# Antibody Fv edits against a Donghicola DUF6455 protein

The target was a DUF6455 domain-containing protein from Donghicola.

Target sequence: MSVSERYDHHAKLVANMADTLGVDLLERMQRGELDGEDLRQMVHKCTGCTSPCDCANWLDANAQGSEVAPSYCRNADTFEQMKG

Starting Fv, numbered sequentially along each chain: VH: EVKLHQSGAELVNPGASVKISCKAPGYKFTDDISEWVKQRPGHGLEWIGEIFTDDGFTNYNEKFKDKATFTADTSSNTAYMQLSSLTSDDSAVYYCAKDDFLYWGQGTTVTVSS VL: DIELTQSPSSMYASLGERVTITCKASQDISSFLNWFQQKPGKSPKTLIYHATKLGDGVPSRFSGSGSGQDYSLIISSLEFEDMGIYYCLQLRVVPFTFGGGTKLELK

Folding the sequences together gives this model.
């Protein structure tokens, strides 16, 4: 049984970051504003992150929400576009 | 017992380029990420980078970003790594791996004549 | 970059002996650690993935433990075919990095 634990981890980080930033990924997909390829690209970008420990700490510290992603987040610009 | 098949050994001149292939069998892997690793005696193992064969997305180890270029051919289930501007430091055994390093190729020895 | 320090760098062991090899990461890698074996002139063979999960076709005498920064590979009863070099690999943080290896020889 072979499942990419690393890929799943980054998919969860993307989802948790969206939630923290107030971006509803599911709603955007239902409205046709985000497709599966877009989401796959976001996860791919996250897999190249050099700061996952900082990311996990940041998500914990900002559990109540945040207006902007941390500067090292490779999806920061993407999330900003979704908010604006 | 499925193994990745890599292209054969290369003996090349300094300054040349070489392209190594890594062919996965027709089996469905859990992901389409191909990893590349360099092994030299006295230098251990070094991760060169990876390519997502479905869309060509790459992550390079910064140390190798000016040395290695990854491409892939999804229809043949084959990943490629090109090494450019070869020097004696590039003489090594190069491995590909898939499924979070669960499966490894047999290795490709590159020897750069000095 | 995450540094992985393996201990010991080499060892001798007898057939049937319990062998433990350790890998310490310079920071938390959250069980994103593989163990693989390499015999002279051969390609690597993954034994353990995600710190504790047994690789495909790997004998049950191999096991992995640990979390955070500290991980171990255990061979419950050494067999002749277990001679070789053992490496740990972290895949939480790019660039992925390898331990320096542990050479296991028959006493």
């Amino acid at each position: 049984m072979s499942v990419s634990e690393r890929y799943d981890h980054h998919a969860k980080l993307v989802a948790n970051m969206a939630d923290t930033l107030g971006v509803d990924l599911l709603e955007r997909m239902q409205r046709g504003e985000l497709d599966g390829e877009d989401l796959r690209q976001m996860v791919h970008k996250c897999t190249g992150c050099t700061s996952p420990c900082d990311c996990a700490n940041w998500l914990d510290a900002n559990a109540q929400g945040s207006e902007v992603a941390p500067s090292y987040c490779r999806n920061a610009d993407t999330f900003e576009q979704m908010k604006g | 017992e499925v193994k990745l098949h890599q292209s054969g050994a290369e003996l090349v001149n300094p300054g040349a380029s070489v392209k190594i292939s890594c062919k996965a069998p027709g089996y469905k892997f859990t992901d389409d990420i191909s990893e590349w690793v360099k092994q030299r005696p006295g230098h251990g193992l070094e991760w060169i980078g990876e390519i997502f064969t479905d869309d060509g997305f790459t992550n390079y180890n910064e140390k190798f970003k000016d040395k290695a270029t990854f491409t892939a051919d999804t229809s043949s289930n084959t990943a490629y790594m090109q090494l450019s501007s070869l020097t004696s430091d590039d003489s090594a055994v190069y491995y590909c791996a898939k499924d979070d390093f669960l499966y490894w190729g047999q290795g490709t020895t590159v020897t750069v004549s000095s | 970059d995450i540094e992985l320090t393996q201990s010991p760098s080499s060892m001798y062991a007898s057939l049937g002996e319990r062998v433990t090899i350790t890998c310490k990461a310079s920071q938390d890698i959250s069980s994103f650690l593989n163990w693989f074996q390499q015999k002279p002139g051969k390609s690597p063979k993954t034994l353990i993935y995600h710190a504790t999960k047994l690789g495909d076709g790997v004998p049950s005498r191999f096991s992995g433990s640990g979390s955070g920064q500290d991980y171990s590979l255990i061979i419950s009863s050494l067999e002749f075919e277990d001679m070789g070099i053992y490496y740990c690999l972290q895949l939480r943080v790019v660039p992925f990095t390898f331990g320096g290896g542990t050479k296991l020889e028959l006493k």

Nothing was measured experimentally; all structures and binding effects were computational predictions.

Trial 1. Heavy-chain p.Phe52Asn/p.Asp99Trp produced looser predicted binding than the starting design. The edits replaced a CDR-H2 aromatic ring with a small amide and a CDR-H3 acid with a bulky indole. Neither design could be placed reliably on the target, so contacts could not explain the result.

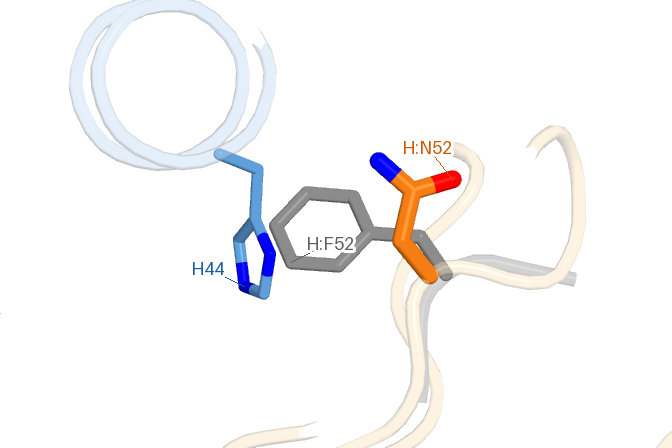
Heavy-chain p.Phe52Asn near target His44, with the old binder laid onto the new pose, the old side chain gray, the new one orange and the target blue. Each close-up shows one of several predicted models, with close polar atoms joined by dashes; the discussion ignores those that don't recur across predictions.

Trial 2. With heavy-chain p.Phe57Tyr and light-chain p.Phe32Thr/p.Leu91Ile applied, predicted binding was reduced. CDR-H2 gained a hydroxyl, CDR-L1 lost a ring and a CDR-L3 side chain changed its branching, but the binding mode stayed uncertain.

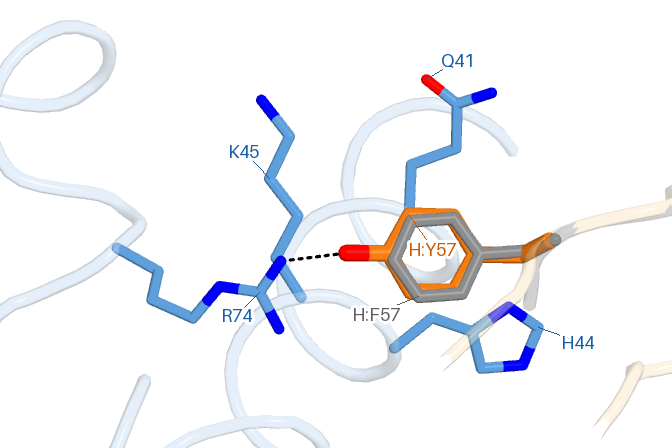
Heavy-chain p.Phe57Tyr with target Gln41, His44, Lys45 and Arg74.

Trial 3. Relative to the starting design, heavy-chain p.Asp55Val was predicted to bind worse. A CDR-H2 carboxylate became a hydrophobic group, again without a dependable pose to interpret.

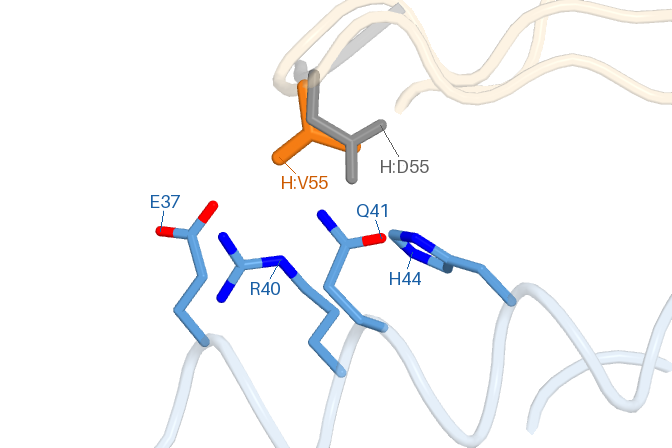
Heavy-chain p.Asp55Val with target Glu37, Arg40, Gln41 and His44.

Trial 4. The computed affinity conferred by heavy-chain p.Phe52Tyr/p.Asp55Ser and light-chain p.Phe32Gly trailed that of the starting design, which remained the best design so far. CDR-H2 gained hydroxyls and lost a charge, while CDR-L1 lost a side chain. No clear pose emerged.

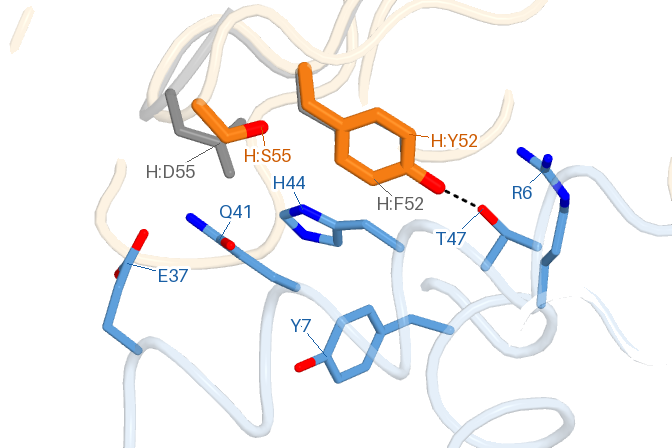
Heavy-chain p.Phe52Tyr/p.Asp55Ser with target Arg6, Tyr7, Glu37, Gln41, His44 and Thr47.

Trial 5. If tested, heavy-chain p.Asp31Val with light-chain p.Leu91Tyr would be expected to come out ahead of the starting design. The Fv now took a well-defined pose, with Val31 of CDR-H1 against target Tyr7 and Tyr91 of CDR-L3 against target Arg6. Valine plausibly suited an aromatic neighbour better than aspartate, and tyrosine offered arginine a broad face, though neither edit was tried alone. Both were kept.

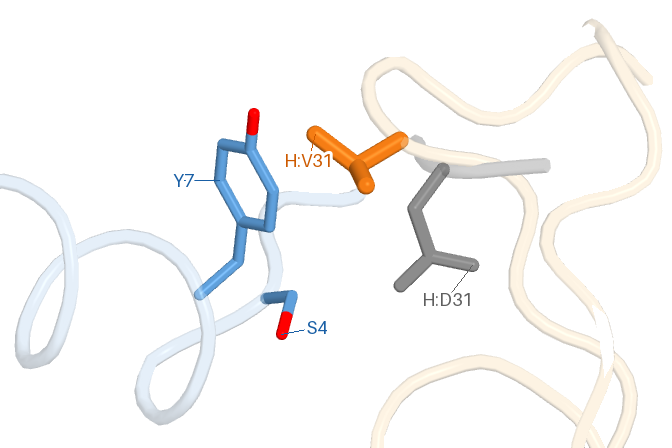
Heavy-chain p.Asp31Val with target Ser4 and Tyr7.

Trial 6. For heavy-chain p.Tyr27Arg/p.Phe57Val, predicted affinity went down from the best design so far. Tyr27 of CDR-H1 had hydrogen-bonded to the backbone of target Ser2, and Phe57 of CDR-H2 had rested on target His44 and Lys45. The variant had no reliable pose, suggesting that at least one ring helped seat the Fv.

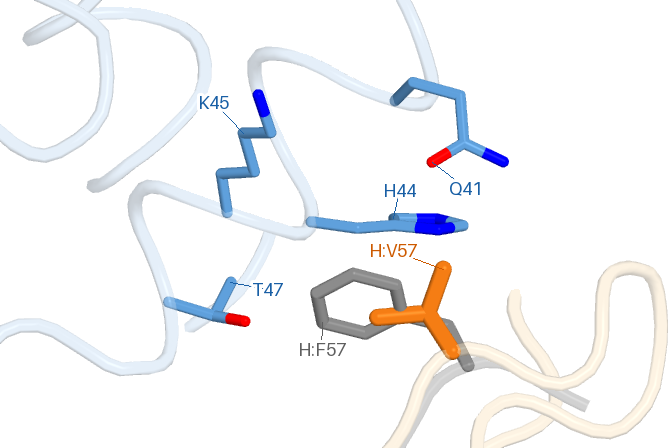
Heavy-chain p.Phe57Val with target Gln41, His44, Lys45 and Thr47.

Trial 7. Light-chain p.Arg92Tyr, compared with the best design so far, produced tighter predicted binding and was kept. Arginine at this CDR-L3 position had lain against target Pro52 and hydrogen-bonded to its backbone. Tyrosine preserved both contacts, added packing with target His9 and Cys53, and hydrogen-bonded to His9. Its rigid ring apparently spanned the patch better than a flexible cation. Light-chain His50 also gained a hydrogen bond to target Glu5.

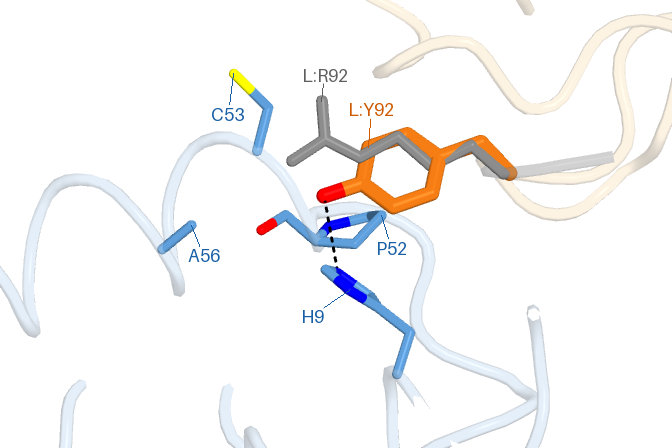
Light-chain p.Arg92Tyr with target His9, Pro52, Cys53 and Ala56.

Trial 8. With heavy-chain p.Glu50Asp and light-chain p.Tyr92Ala applied, modelled binding was greatly reduced. The shorter CDR-H2 acid retained the salt bridge to target Arg6, whereas alanine lost target His9 and Cys53 and only grazed Pro52. Heavy-chain Phe29 also stopped packing against target Ser2, and light-chain His50 lost its bond to target Glu5. The missing ring seemed the likelier cause, but the edits were not separated.

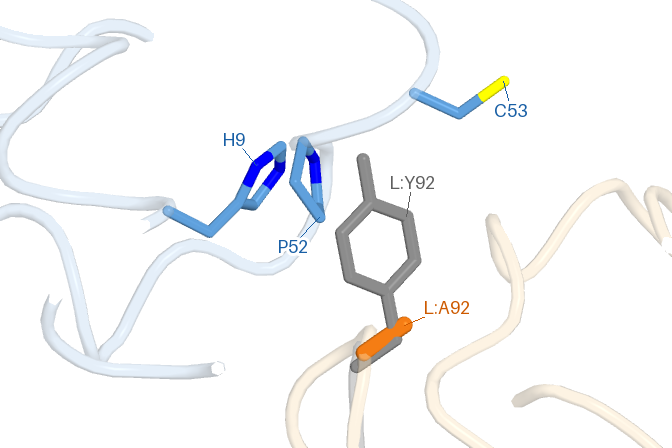
Light-chain p.Tyr92Ala with target His9, Pro52 and Cys53.

Trial 9. Relative to the best design so far, heavy-chain p.Thr53Leu/p.Leu102Arg with light-chain p.Val93Ala was predicted to bind better, and all were carried forward. Position 53 of CDR-H2 had no lasting contact before or after, and Arg102 of CDR-H3 merely brushed target Ser2, where leucine had made no steady contact. Ala93 of CDR-L3 kept valine's contact with target Pro52 but not Thr50, and light-chain Tyr92 lost its hydrogen bond to target His9. These contacts did not explain the gain.

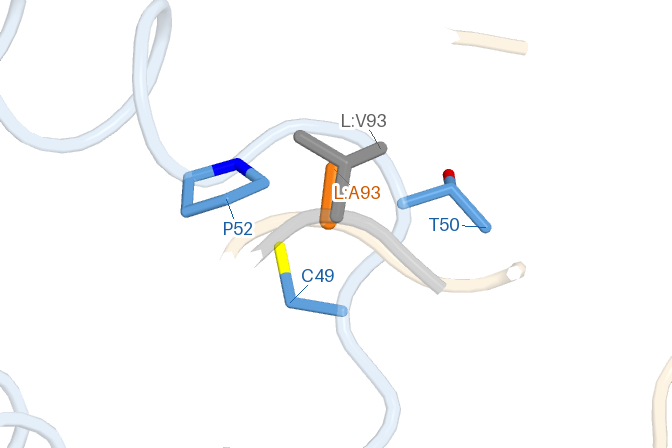
Light-chain p.Val93Ala with target Cys49, Thr50 and Pro52.

Trial 10. The predicted affinity conferred by heavy-chain p.Asp55Glu/p.Asp100Glu and light-chain p.Lys53Arg exceeded that of the best design so far, and all were kept. In CDR-H3, Glu100 retained hydrogen bonds to target Ser4 and the backbone of Glu5 and Arg6. It also packed against target Glu5 without aspartate's close approach of like charges, so the extra methylene may have eased repulsion. Glu55 of CDR-H2 lay against target His44, giving up a salt bridge to Arg40 and hydrogen bonds to Gln41 and His44. Arg53 of CDR-L2 kept lysine's salt bridge to target Glu5. Elsewhere, heavy-chain Val31 reached target Ser4, while heavy-chain Glu35 and Asp54 lost salt bridges to target Arg6 and Arg40, respectively. No single edit could be credited.

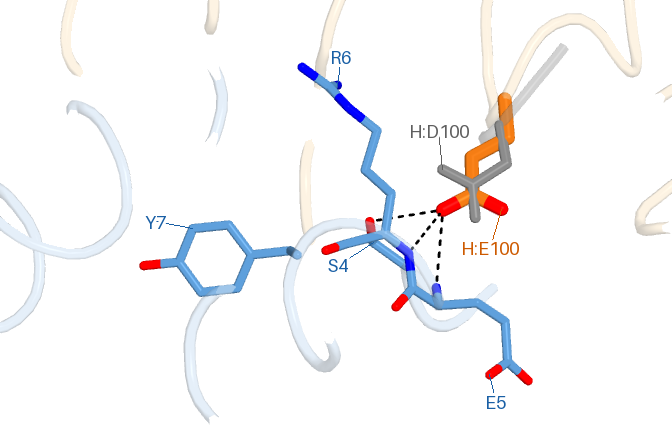
Heavy-chain p.Asp100Glu with target Ser4, Glu5, Arg6 and Tyr7.

Trial 11. For heavy-chain p.Asn59Asp, computed affinity went sharply down. This CDR-H2 residue exchanged a hydrogen bond to target Thr47 for a salt bridge to target Arg74. Heavy-chain Glu50 lost its salt bridge to target Arg6, which instead bonded to the backbone of light-chain Tyr91 and Tyr92. The new interactions apparently failed to repay those lost.

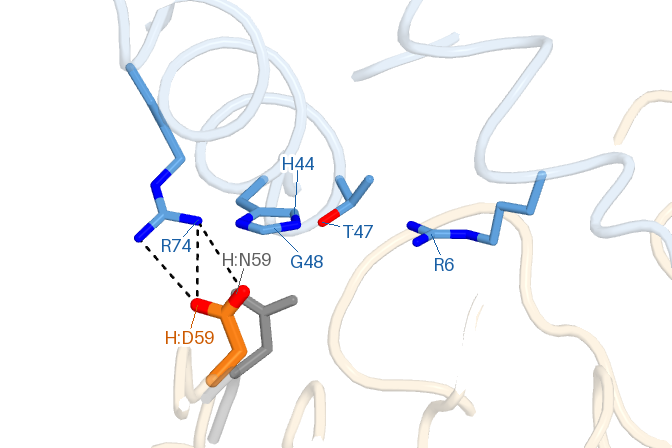
Heavy-chain p.Asn59Asp with target Arg6, His44, Thr47, Gly48 and Arg74.

Trial 12. If tested, heavy-chain p.Ile33Val with light-chain p.Val94Arg would be expected to fall far behind the best design so far. Position 33 of CDR-H1 lost a marginal contact with target Arg6. Arg94 of CDR-L3 kept valine's contacts with target Gly48 and Cys49 and reached Thr50, but brought positive charge near target Arg74. That repulsion may have contributed, as may the loss of the heavy-chain Glu50 bridge to target Arg6 and the light-chain Tyr92 bond to target Pro52.

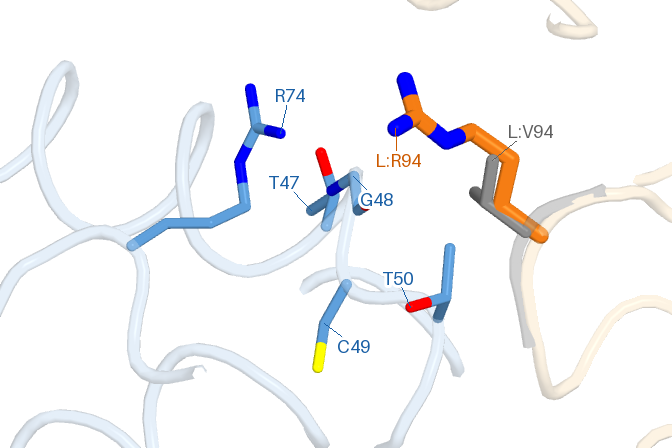
Light-chain p.Val94Arg with target Thr47, Gly48, Cys49, Thr50 and Arg74.

Trial 13. Heavy-chain p.Ile33Met with light-chain p.Phe32Ile/p.Tyr92His produced much looser predicted binding than the best design so far. Heavy-chain position 33 stayed peripheral. Light-chain Phe32 had covered target Glu5, Arg6 and His9, but isoleucine held none of them, and light-chain His92 kept only packing with target Pro52. The loss of aromatic surface around target His9 was a plausible cause.

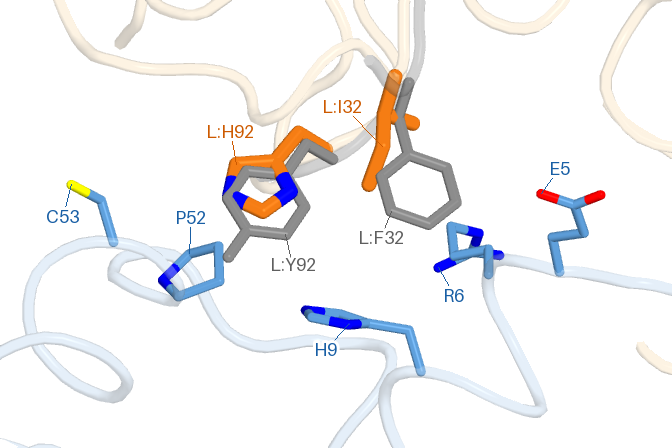
Light-chain p.Phe32Ile/p.Tyr92His with target Glu5, Arg6, His9, Pro52 and Cys53.

Trial 14. With light-chain p.Tyr92Arg applied, predicted binding was greatly reduced. The restored arginine still touched target Pro52 but lost the bond to its backbone and the packing with His9 and Cys53. New packing of light-chain Arg53 against target Glu5 did not compensate. This lone reversion supported the value of tyrosine here.

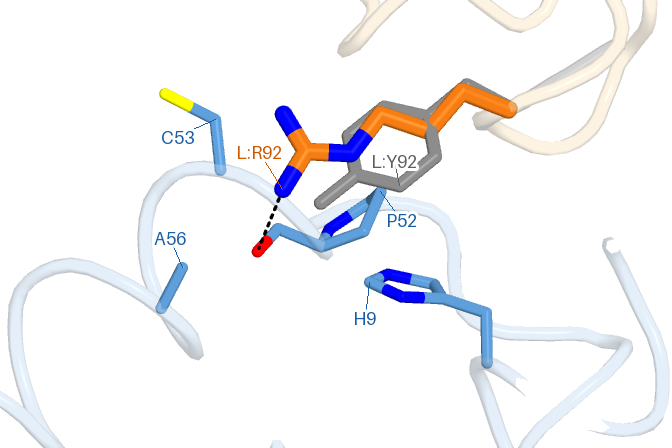
Light-chain p.Tyr92Arg with target His9, Pro52, Cys53 and Ala56.

Trial 15. Relative to the best design so far, heavy-chain p.Glu35Leu was predicted to bind about the same and was not kept. By then this CDR-H1 glutamate only skimmed target Arg6, and leucine made no steady contact, so there was probably little to lose.

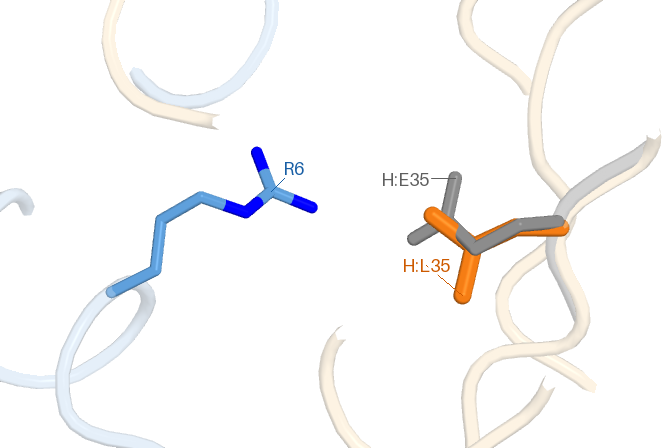
Heavy-chain p.Glu35Leu with target Arg6.

Trial 16. The modelled affinity conferred by heavy-chain p.Phe29Trp roughly equalled that of the best design so far, and the edit was not kept. The larger CDR-H1 ring settled against target Ser2, which phenylalanine had only grazed, and heavy-chain Thr30 regained a backbone-to-backbone hydrogen bond with that serine. Extra contact at the target's N-terminus seemed to count for little.

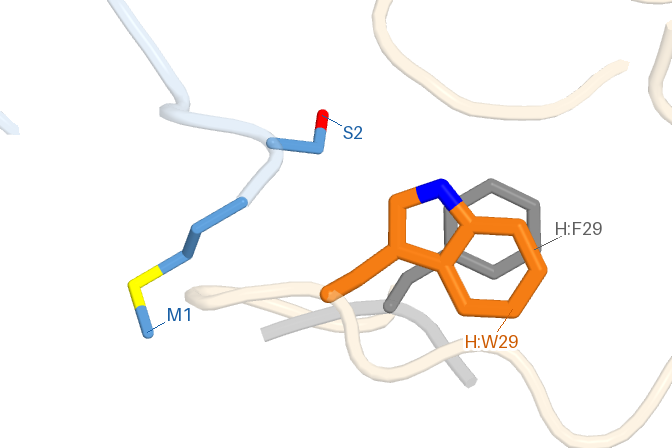
Heavy-chain p.Phe29Trp with target Met1 and Ser2.

The best design overall came from trial 10 and was predicted to bind far better than the start, with a confidently modelled interface. It carried heavy-chain p.Asp31Val/p.Thr53Leu/p.Asp55Glu/p.Asp100Glu/p.Leu102Arg and light-chain p.Lys53Arg/p.Leu91Tyr/p.Arg92Tyr/p.Val93Ala.

Final Fv: VH: EVKLHQSGAELVNPGASVKISCKAPGYKFTVDISEWVKQRPGHGLEWIGEIFLDEGFTNYNEKFKDKATFTADTSSNTAYMQLSSLTSDDSAVYYCAKDEFRYWGQGTTVTVSS VL: DIELTQSPSSMYASLGERVTITCKASQDISSFLNWFQQKPGKSPKTLIYHATRLGDGVPSRFSGSGSGQDYSLIISSLEFEDMGIYYCLQYYAVPFTFGGGTKLELK

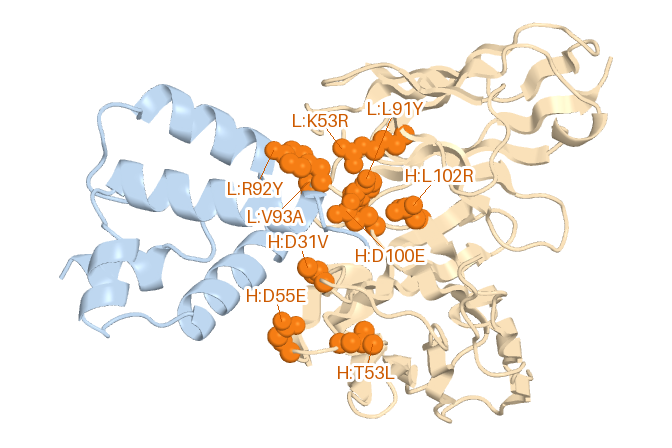
The whole final complex, with the target pale blue, the binder pale orange and side chains that differ from the start as orange spheres.

The predictions most clearly favored tyrosine at light-chain 92, spanning target His9, Pro52 and Cys53, and neutral asparagine at heavy-chain 59, bonding to target Thr47. Other preferences rested on grouped edits and modelled contacts. Around target Ser4 to Arg6, they favored heavy-chain Glu100 as a hydrogen-bond acceptor, an acid at heavy-chain 50 facing Arg6, a base at light-chain 53 facing Glu5, and the rings of light-chain Phe32 and Phe96. Hydrophobic heavy-chain Val31, Phe52 and Phe57 covered target Tyr7 and His44, while compact light-chain Ala93 and Val94 met target Pro52 and Gly48.

The predictions disfavored arginine at light-chain 92 and aspartate at heavy-chain 59. They also disfavored combinations that removed interface rings or put positive charge near target Arg74, and both variants that broke the salt bridge from heavy-chain Glu50 to target Arg6 were predicted to bind far worse.